# Mutating a minibinder against Clostridium Prp

The target was the ribosomal processing cysteine protease Prp from Clostridium.

Target sequence: MTNVLFKKKGGNIISFTANGHTGFGEEGQDILCSAVSAMSYTILNGIIEVLKIDLVQNIDFFIHDESGYLSINLESRSEEDIEKSQVLLRTLLVGFDSMKNYEDYIKVSIEEV

Starting binder sequence: NEADAAALGYSPEEVFQLRQRIILLIHEVFPGKPLSPEVRERLANASVSELLRMIEVLERRRAGEASEEDEEELRIFQ

In silico complex, binder last:
């Protein structure tokens, strides 16, 4: 199962974490795990390369493929950077909400901080 | 480093979470500005022992209990 957590503060998404493997299929053939990875990397790269926000590895984001862990955390960034990222982060949430039919493999949570 | 983290029983994910806890503490103790590149680099390269020390010092400062040595260690965050 993959646990997906979005943290919100004052109406803004400030962090996203995907943790664990879906277990939907065998390694290398798990189309659900591939979808989670593709959405997550697309949004991370969109923040960096499209929005030109210089996220720092190990501070603003972290990836550990062996555990199926990917996190984006914007708490070190300015309010401007956080606000610019919202279209991408809300799009990511919409993407995961569309996968609610796979609730045995993906759990999506939102936490207000 | 990774060897230091493993020796103290911290996974790579937990080390990342320690850095996030420090960032939150810094904003709580010294509100009003984003972290400097120097602080970000320091956090990215710090050992787990150094991260735990930073947490202790920041928590003492938040409680109004920082020593003179603690205040010297905190200058990088100001």
């Amino acid at each position: 199962m993959t646990n997906v957590l979005f943290k919100k503060k004052g109406g803004n998404i400030i962090s996203f974490t995907a943790n664990g493997h879906t277990g939907f299929g065998e390694e290398g053939q798990d189309i659900l795990c591939s979808a989670v990875s593709a959405m997550s990397y697309t949004i991370l790269n969109g923040i960096i390369e499209v929005l030109k926000i210089d996220l720092v590895q190990n501070i603003d984001f972290f990836i550990h493929d062996e555990s199926g862990y990917l996190s984006i955390n914007l708490e070190s960034r300015s309010e401007e950077d956080i606000e610019k990222s919202q279209v991408l982060l809300r799009t990511l949430l919409v993407g995961f909400d569309s996968m609610k039919n796979y609730e045995d493999y993906i759990k999506v949570s939102i936490e207000e901080v | 480093n990774e060897a230091d983290a493993a020796a103290l029983g911290y996974s790579p994910e937990e080390v990342f979470q320690l850095r996030q806890r420090i960032i939150l503490l810094i904003h709580e103790v010294f509100p009003g500005k984003p972290l400097s590149p120097e602080v970000r680099e320091r956090l990215a390269n710090a050992s787990v022992s150094e991260l735990l020390r930073m947490i202790e010092v920041l928590e003492r400062r938040r409680a109004g209990e920082a020593s003179e040595e603690d205040e010297e260690e905190l200058r990088i965050f100001q």

Every structure and every effect on binding described here was predicted by computation, not measured.

## 1. A44L

A44L, in binder helix 3, left predicted binding essentially unchanged. Alanine had rested against target I59, and the longer leucine also reached target V56 and N58. Binder L43 gained contact with I59, but packing was lost between binder R19 and target N58 and between binder L24 and target E75. These changes may have offset each other. The starting design remained the template, the basis for further mutation.

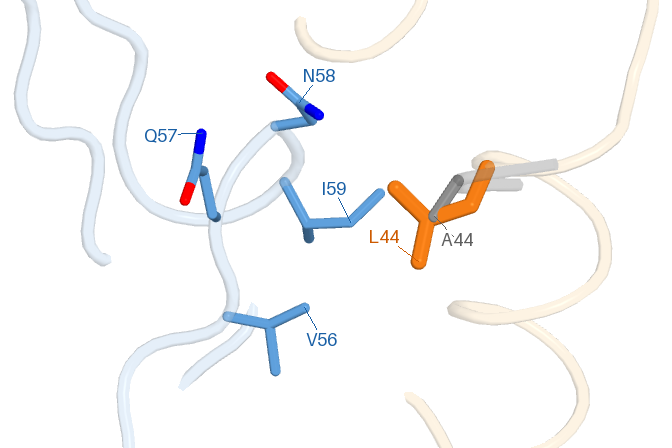
A44L beside target V56, Q57, N58 and I59, with the old side chain gray, the new one orange and target residues blue. Here and below, any dashes link polar atoms that lie close in one sampled model; only those that persist from model to model count as bonds in the text.

## 2. F16N

Predicted binding was weaker with F16N, in binder helix 2. The phenylalanine had lain among target N58, I59, F61, F62 and S71, whereas the asparagine design could not be placed reliably. A small polar amide was probably a poor substitute for an aromatic ring on this largely hydrophobic patch. The mutation was dropped.

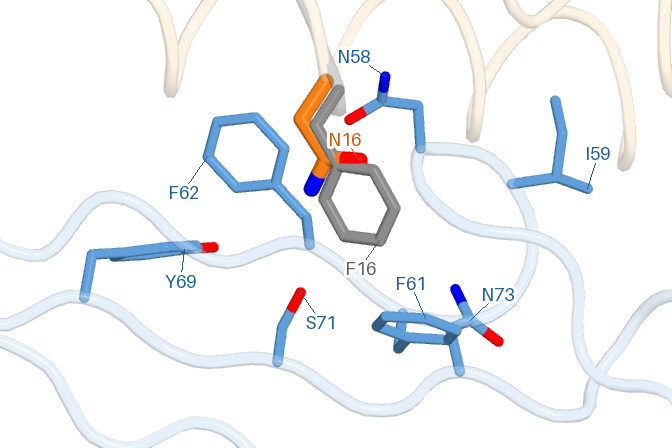
F16N with the surrounding target residues, including I59, F61 and F62.

## 3. L24R

The helix 2 mutation L24R was predicted to be advantageous. Leucine had simply leaned against target E75, while arginine kept that contact and added a salt bridge to it. Pairing with the acid apparently outweighed any repulsion from nearby target K7. This design became the template.

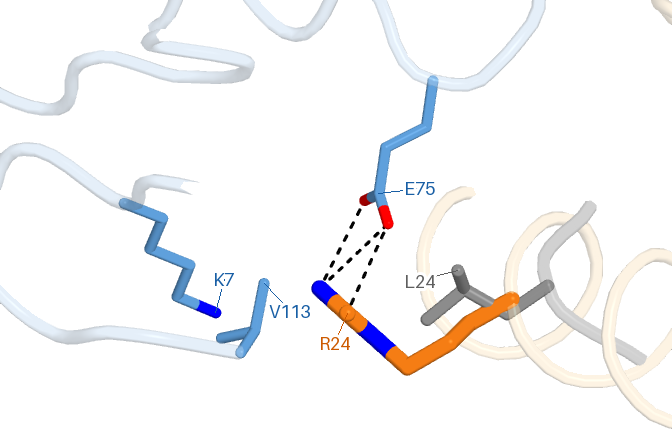
L24R near target K7, E75 and V113.

## 4. E68P

E68P, in binder helix 5, was predicted to be tolerated, with no clear gain. Neither residue made steady contact with the target. Proline can disrupt a helix, but any such effect seemed to matter little away from the interface. The template kept E68.

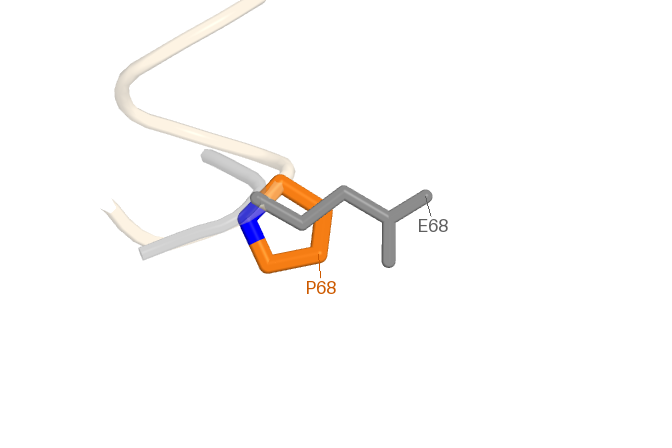
E68P in the binder, with no target residue close enough to draw.

## 5. Q20S

With Q20S in helix 2, predicted binding improved. Glutamine had hydrogen-bonded to the target I59 backbone and to target N73, against which it also packed. Serine kept only the hydrogen bond to N73. Elsewhere, binder F16 gained contact with target D60 and binder R24 with target V113, while binder R19 lost its packing against target N58. The shorter side chain may have let the helix settle more favorably. S20 was carried forward.

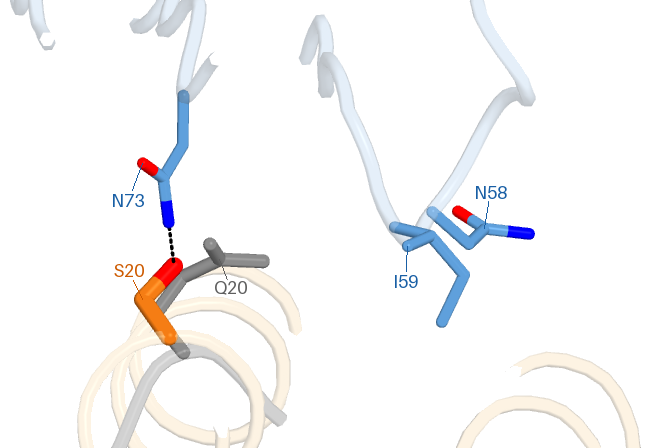
Q20S alongside target N58, I59 and N73.

## 6. P12A, F16R and E56K

Together, P12A, F16R and E56K were predicted to destabilize the complex greatly. In the template, binder P12 touched target F62 and H64, binder F16 covered the patch around target F61, and binder E56, in helix 4, had no steady partner. The new design yielded no trustworthy binding arrangement. Putting a charge on the hydrophobic patch was a plausible cause, although the mutations were not separated. None was kept.

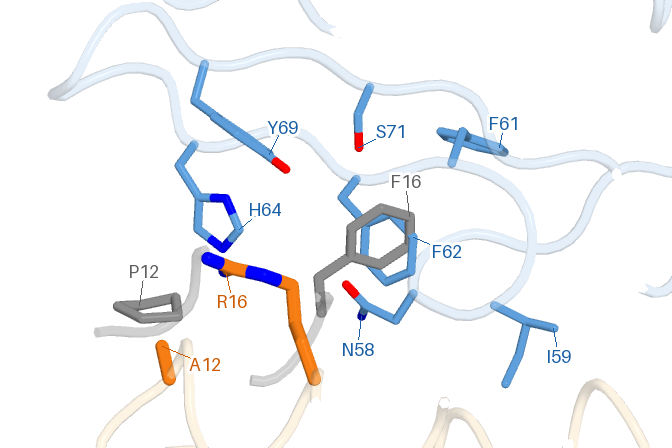
F16R and P12A facing target residues that include I59, F61, F62 and H64.

## 7. I23N

I23N made predicted binding much weaker. From helix 2, the isoleucine had packed against target E75 and S76, and with asparagine the binder's position became uncertain. Even polar residues offer carbon atoms for packing, which a branched nonpolar side chain probably covered better than an amide. I23 stayed in the template.

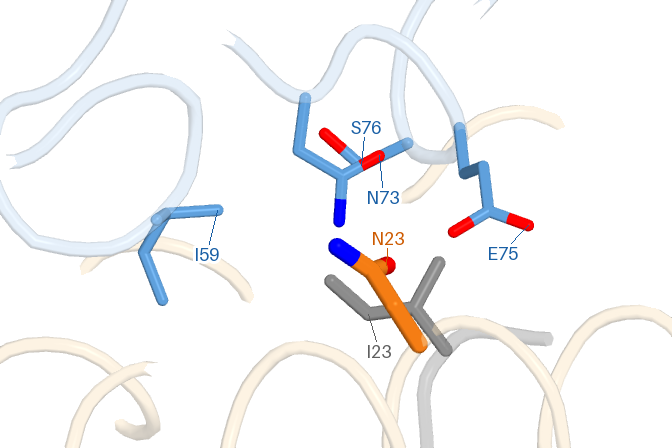
I23N next to target I59, N73, E75 and S76.

## 8. R24L and R40H

Predicted binding was sharply reduced by R24L combined with R40H. Binder R24 had formed the salt bridge with target E75 and touched target V113, and binder R40, in helix 3, had lain against target I59. No dependable contacts could be assigned afterward. Leucine cannot form a salt bridge, but the starting design had held a defined interface with L24, so histidine may have contributed too. Both mutations were discarded.

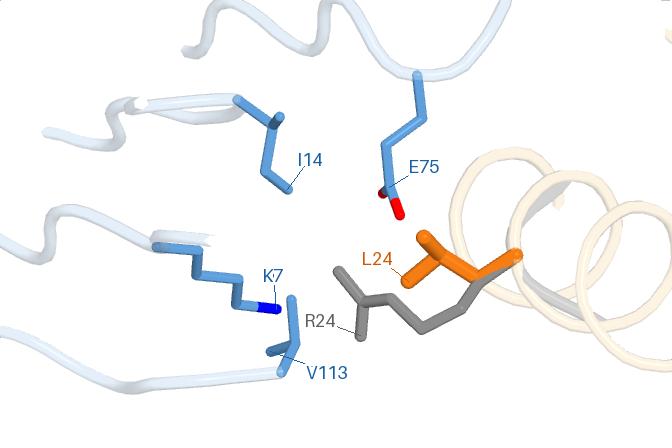
R24L laid onto the template's pose, near target K7, I14, E75 and V113.

## 9. R24K

R24K was predicted to be damaging. Although it preserved the positive charge, lysine only grazed target E75, without arginine's salt bridge or its contact with target V113. Binder F16 also lost contact with target D60. The position seemed to need the reach and broad guanidinium group of arginine, which the template retained.

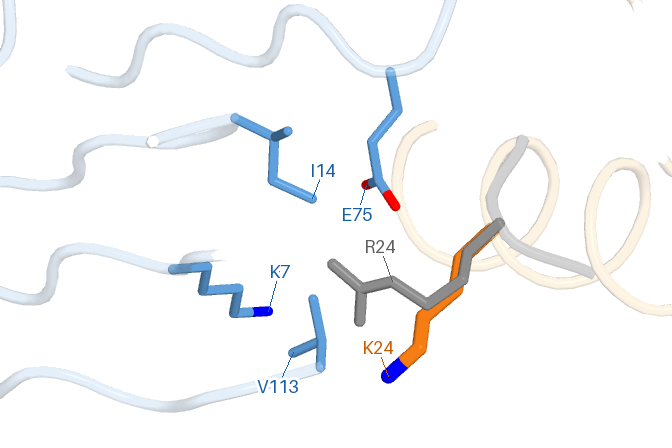
R24K with target K7, I14, E75 and V113.

## 10. R40K

Predicted binding was stronger with R40K. Like the template's arginine, lysine lay against target I59, and it added a hydrogen bond to target S76, despite sitting near the like charge of target R77. Its carbon chain and terminal amine may have better fitted the space between I59 and S76. The exchange that was unfavorable at binder position 24 thus entered the template at position 40.

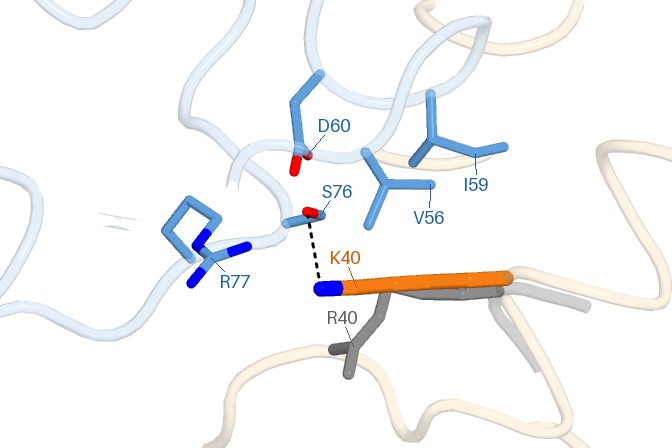
R40K among target V56, I59, D60, S76 and R77.

## 11. R19E

The charge reversal R19E, in helix 2, greatly reduced predicted binding. Arginine had donated a hydrogen bond to the backbone of target N58, which glutamate cannot do, and the new side chain hardly reached that residue. The binder loop also lost contacts: P34 no longer met target R77 and S78, and L35 lost its backbone hydrogen bond with target S76. R19 may therefore have helped position the binder as a whole. It was retained.

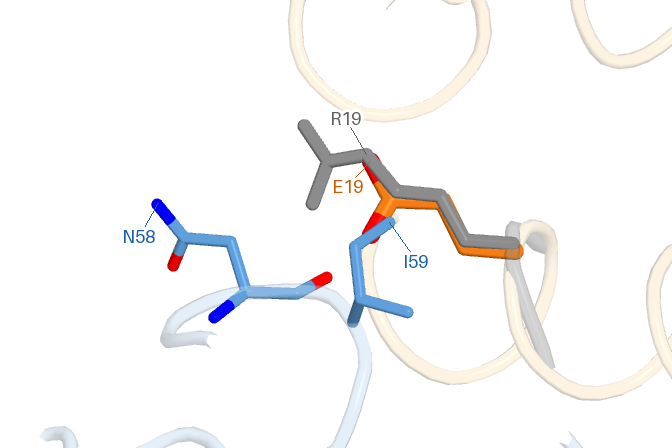
R19E beside target N58 and I59.

## 12. E13P and A44L

The pair E13P and A44L was predicted to stabilize the complex. Binder E13 had hydrogen-bonded to target H64 and S67. Proline gave up those bonds, kept the packing against target H64 and Y69, and added target F62. Its ring plausibly suited this aromatic surface, and proline is often accepted near the start of a helix.

Binder L44 touched target N58 as well as I59, and binder L43 gained contact with I59. A44L alone had been neutral in design 1, which hinted at a role for proline, but the template had since changed and E13P was not tested alone. Both were carried forward.

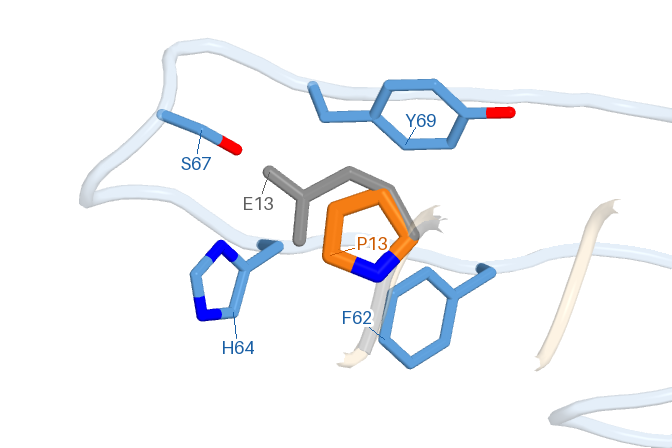
E13P facing target F62, H64, S67 and Y69.

## 13. P13F

P13F weakened predicted binding. Phenylalanine kept the contacts with target F62 and Y69 and reached target T17, but lost target H64. Binder P12 also lost H64, and binder F16 exchanged target Y69 for D60. The bulkier ring may have disturbed the fit at the start of helix 2, so extra hydrophobic area brought no benefit. The template kept P13.

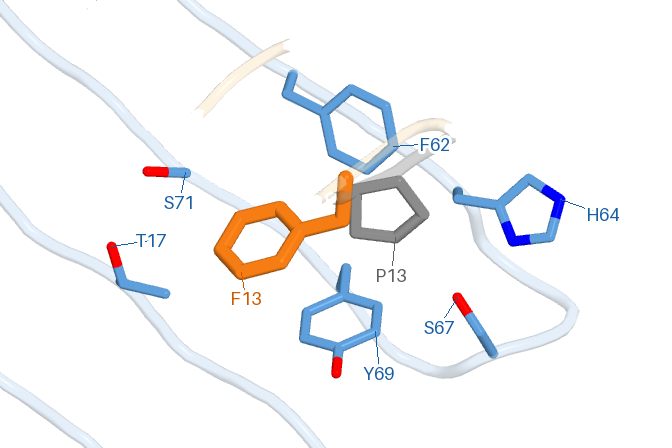
P13F among target residues including T17, F62, H64 and Y69.

## 14. F16L, Q17I and P34D

A design carrying F16L, Q17I and P34D had far weaker predicted binding. Previously, binder F16 had covered its hydrophobic patch, binder Q17 had brushed target Y69, and binder P34 had rested against target R77 and S78. The mutant's placement was too uncertain to show what replaced these contacts. Loss of the aromatic ring or of proline's rigidity in the loop could have contributed. The template was unchanged.

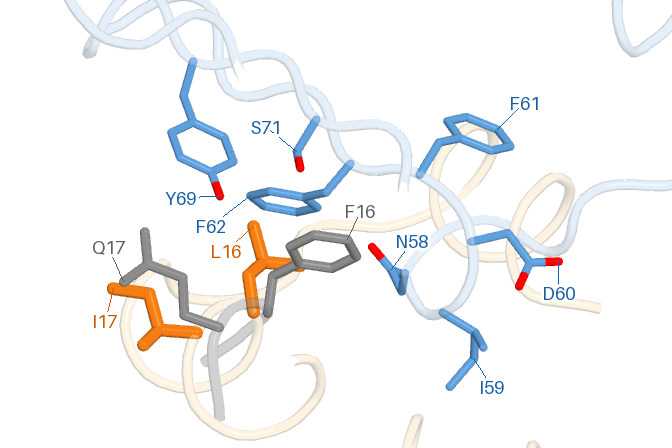
F16L and Q17I laid onto the template's pose, with target residues including I59, F61, F62 and Y69.

## 15. F16R, Q17R and S20Q

Combining F16R, Q17R and S20Q was predicted to be severely damaging. These helix 2 positions had supplied, respectively, the aromatic packing, a light touch on target Y69 and the hydrogen bond to target N73. No reliable complex emerged. The design shared F16R with design 6 and also reversed the favorable Q20S, so more than one cause was plausible. All three mutations were dropped.

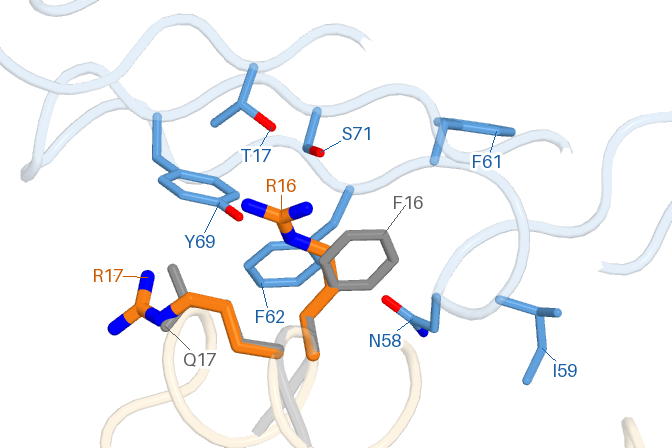
F16R and Q17R superimposed on the template's pose, near target residues including T17, F61, F62 and Y69.

## 16. E2D

Predicted binding stayed about the same with E2D, in binder helix 1. The mutation shortened an acidic side chain that had no lasting target contact before or after, consistent with its lack of effect. E2 remained in the template.

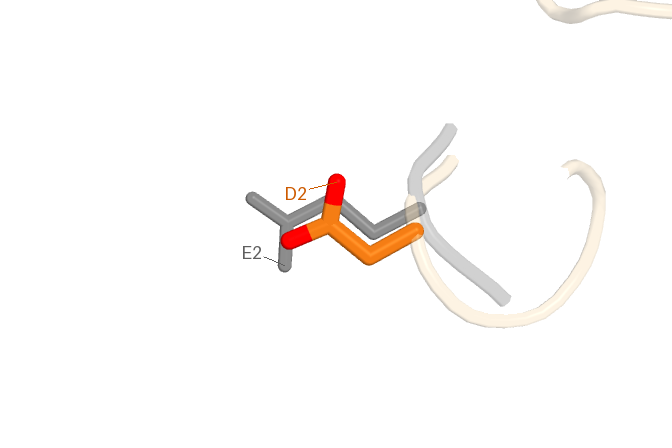
E2D in the binder, with no target residue near enough to show.

## 17. P13S, F16V and R24K

P13S, F16V and R24K together were predicted to destabilize the complex substantially. They removed the binder rings that had met target F62 and Y69, along with the arginine paired with target E75, and the new contacts could not be established. R24K had been unfavorable alone, and the smaller serine and valine probably gave up packing as well, though their shares were unknown. The design was set aside.

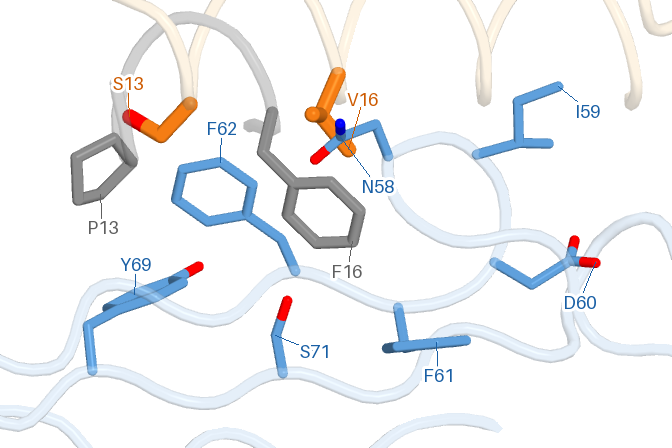
F16V and P13S opposite target residues including I59, F61, F62 and Y69.

## 18. Q17E, H27R and R42V

Predicted binding improved with Q17E, H27R and R42V. Where binder Q17 had only skimmed target Y69, glutamate packed against it and formed a hydrogen bond, as suits a carboxylate near a tyrosine hydroxyl. Binder H27 had hydrogen-bonded to the backbone of target E75, and the longer arginine reached the backbone of target R77 too. Binder position 42, in helix 3, had no steady target contact with either residue. The new hydrogen bonds offered a likely explanation, but no mutation was isolated. All three were kept.

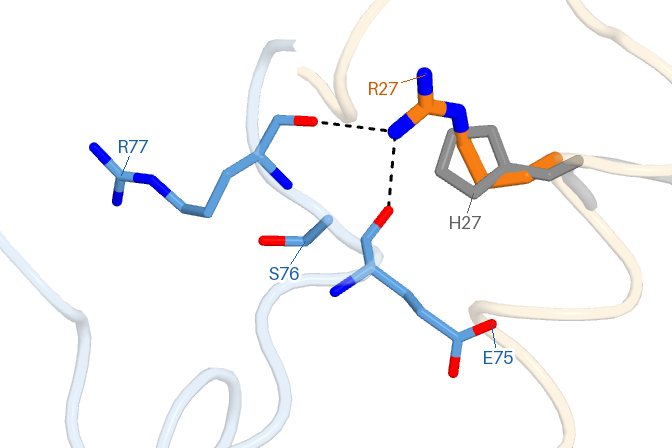
H27R beside target E75, S76 and R77.

## The final design and what Prp favors

Design 18 was the best overall, with much stronger predicted binding than the start and a confidently modelled interface. It carried E13P, Q17E, Q20S, L24R, H27R, R40K, R42V and A44L.

Final binder sequence: NEADAAALGYSPPEVFELRSRIIRLIREVFPGKPLSPEVKEVLLNASVSELLRMIEVLERRRAGEASEEDEEELRIFQ

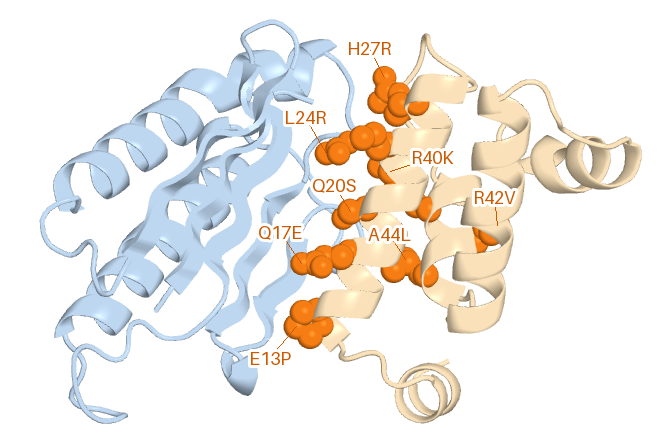
The whole final complex, with the target pale blue, the binder pale orange and side chains that differ from the start shown as orange spheres.

The predictions favored an interface carried mainly by binder helix 2. One end called for nonpolar rings: aromatic F16 against target I59, F61 and F62, and compact P12 and P13 against target F62 and H64. Farther along, they favored a hydrogen-bond donor, R19, for the target N58 backbone, a small polar S20 for target N73, a nonpolar I23 against target E75 and S76, and R24 for the salt bridge to E75. Binder E17 and R27 added hydrogen bonds to target Y69 and the R77 backbone, although they, like P13, were introduced only in combinations.

Beside this helix, binder P34 and L35 held the target loop from S76 to S78. Binder K40, L43 and L44 gathered around target I59, with the lysine also bonding to target S76.

The predictions argued against asparagine at binder position 16 or 23, glutamate at 19, a bulky phenylalanine at 13 and lysine at 24. Every design that replaced F16 had weaker predicted binding, and single mutations away from the interface brought no gain.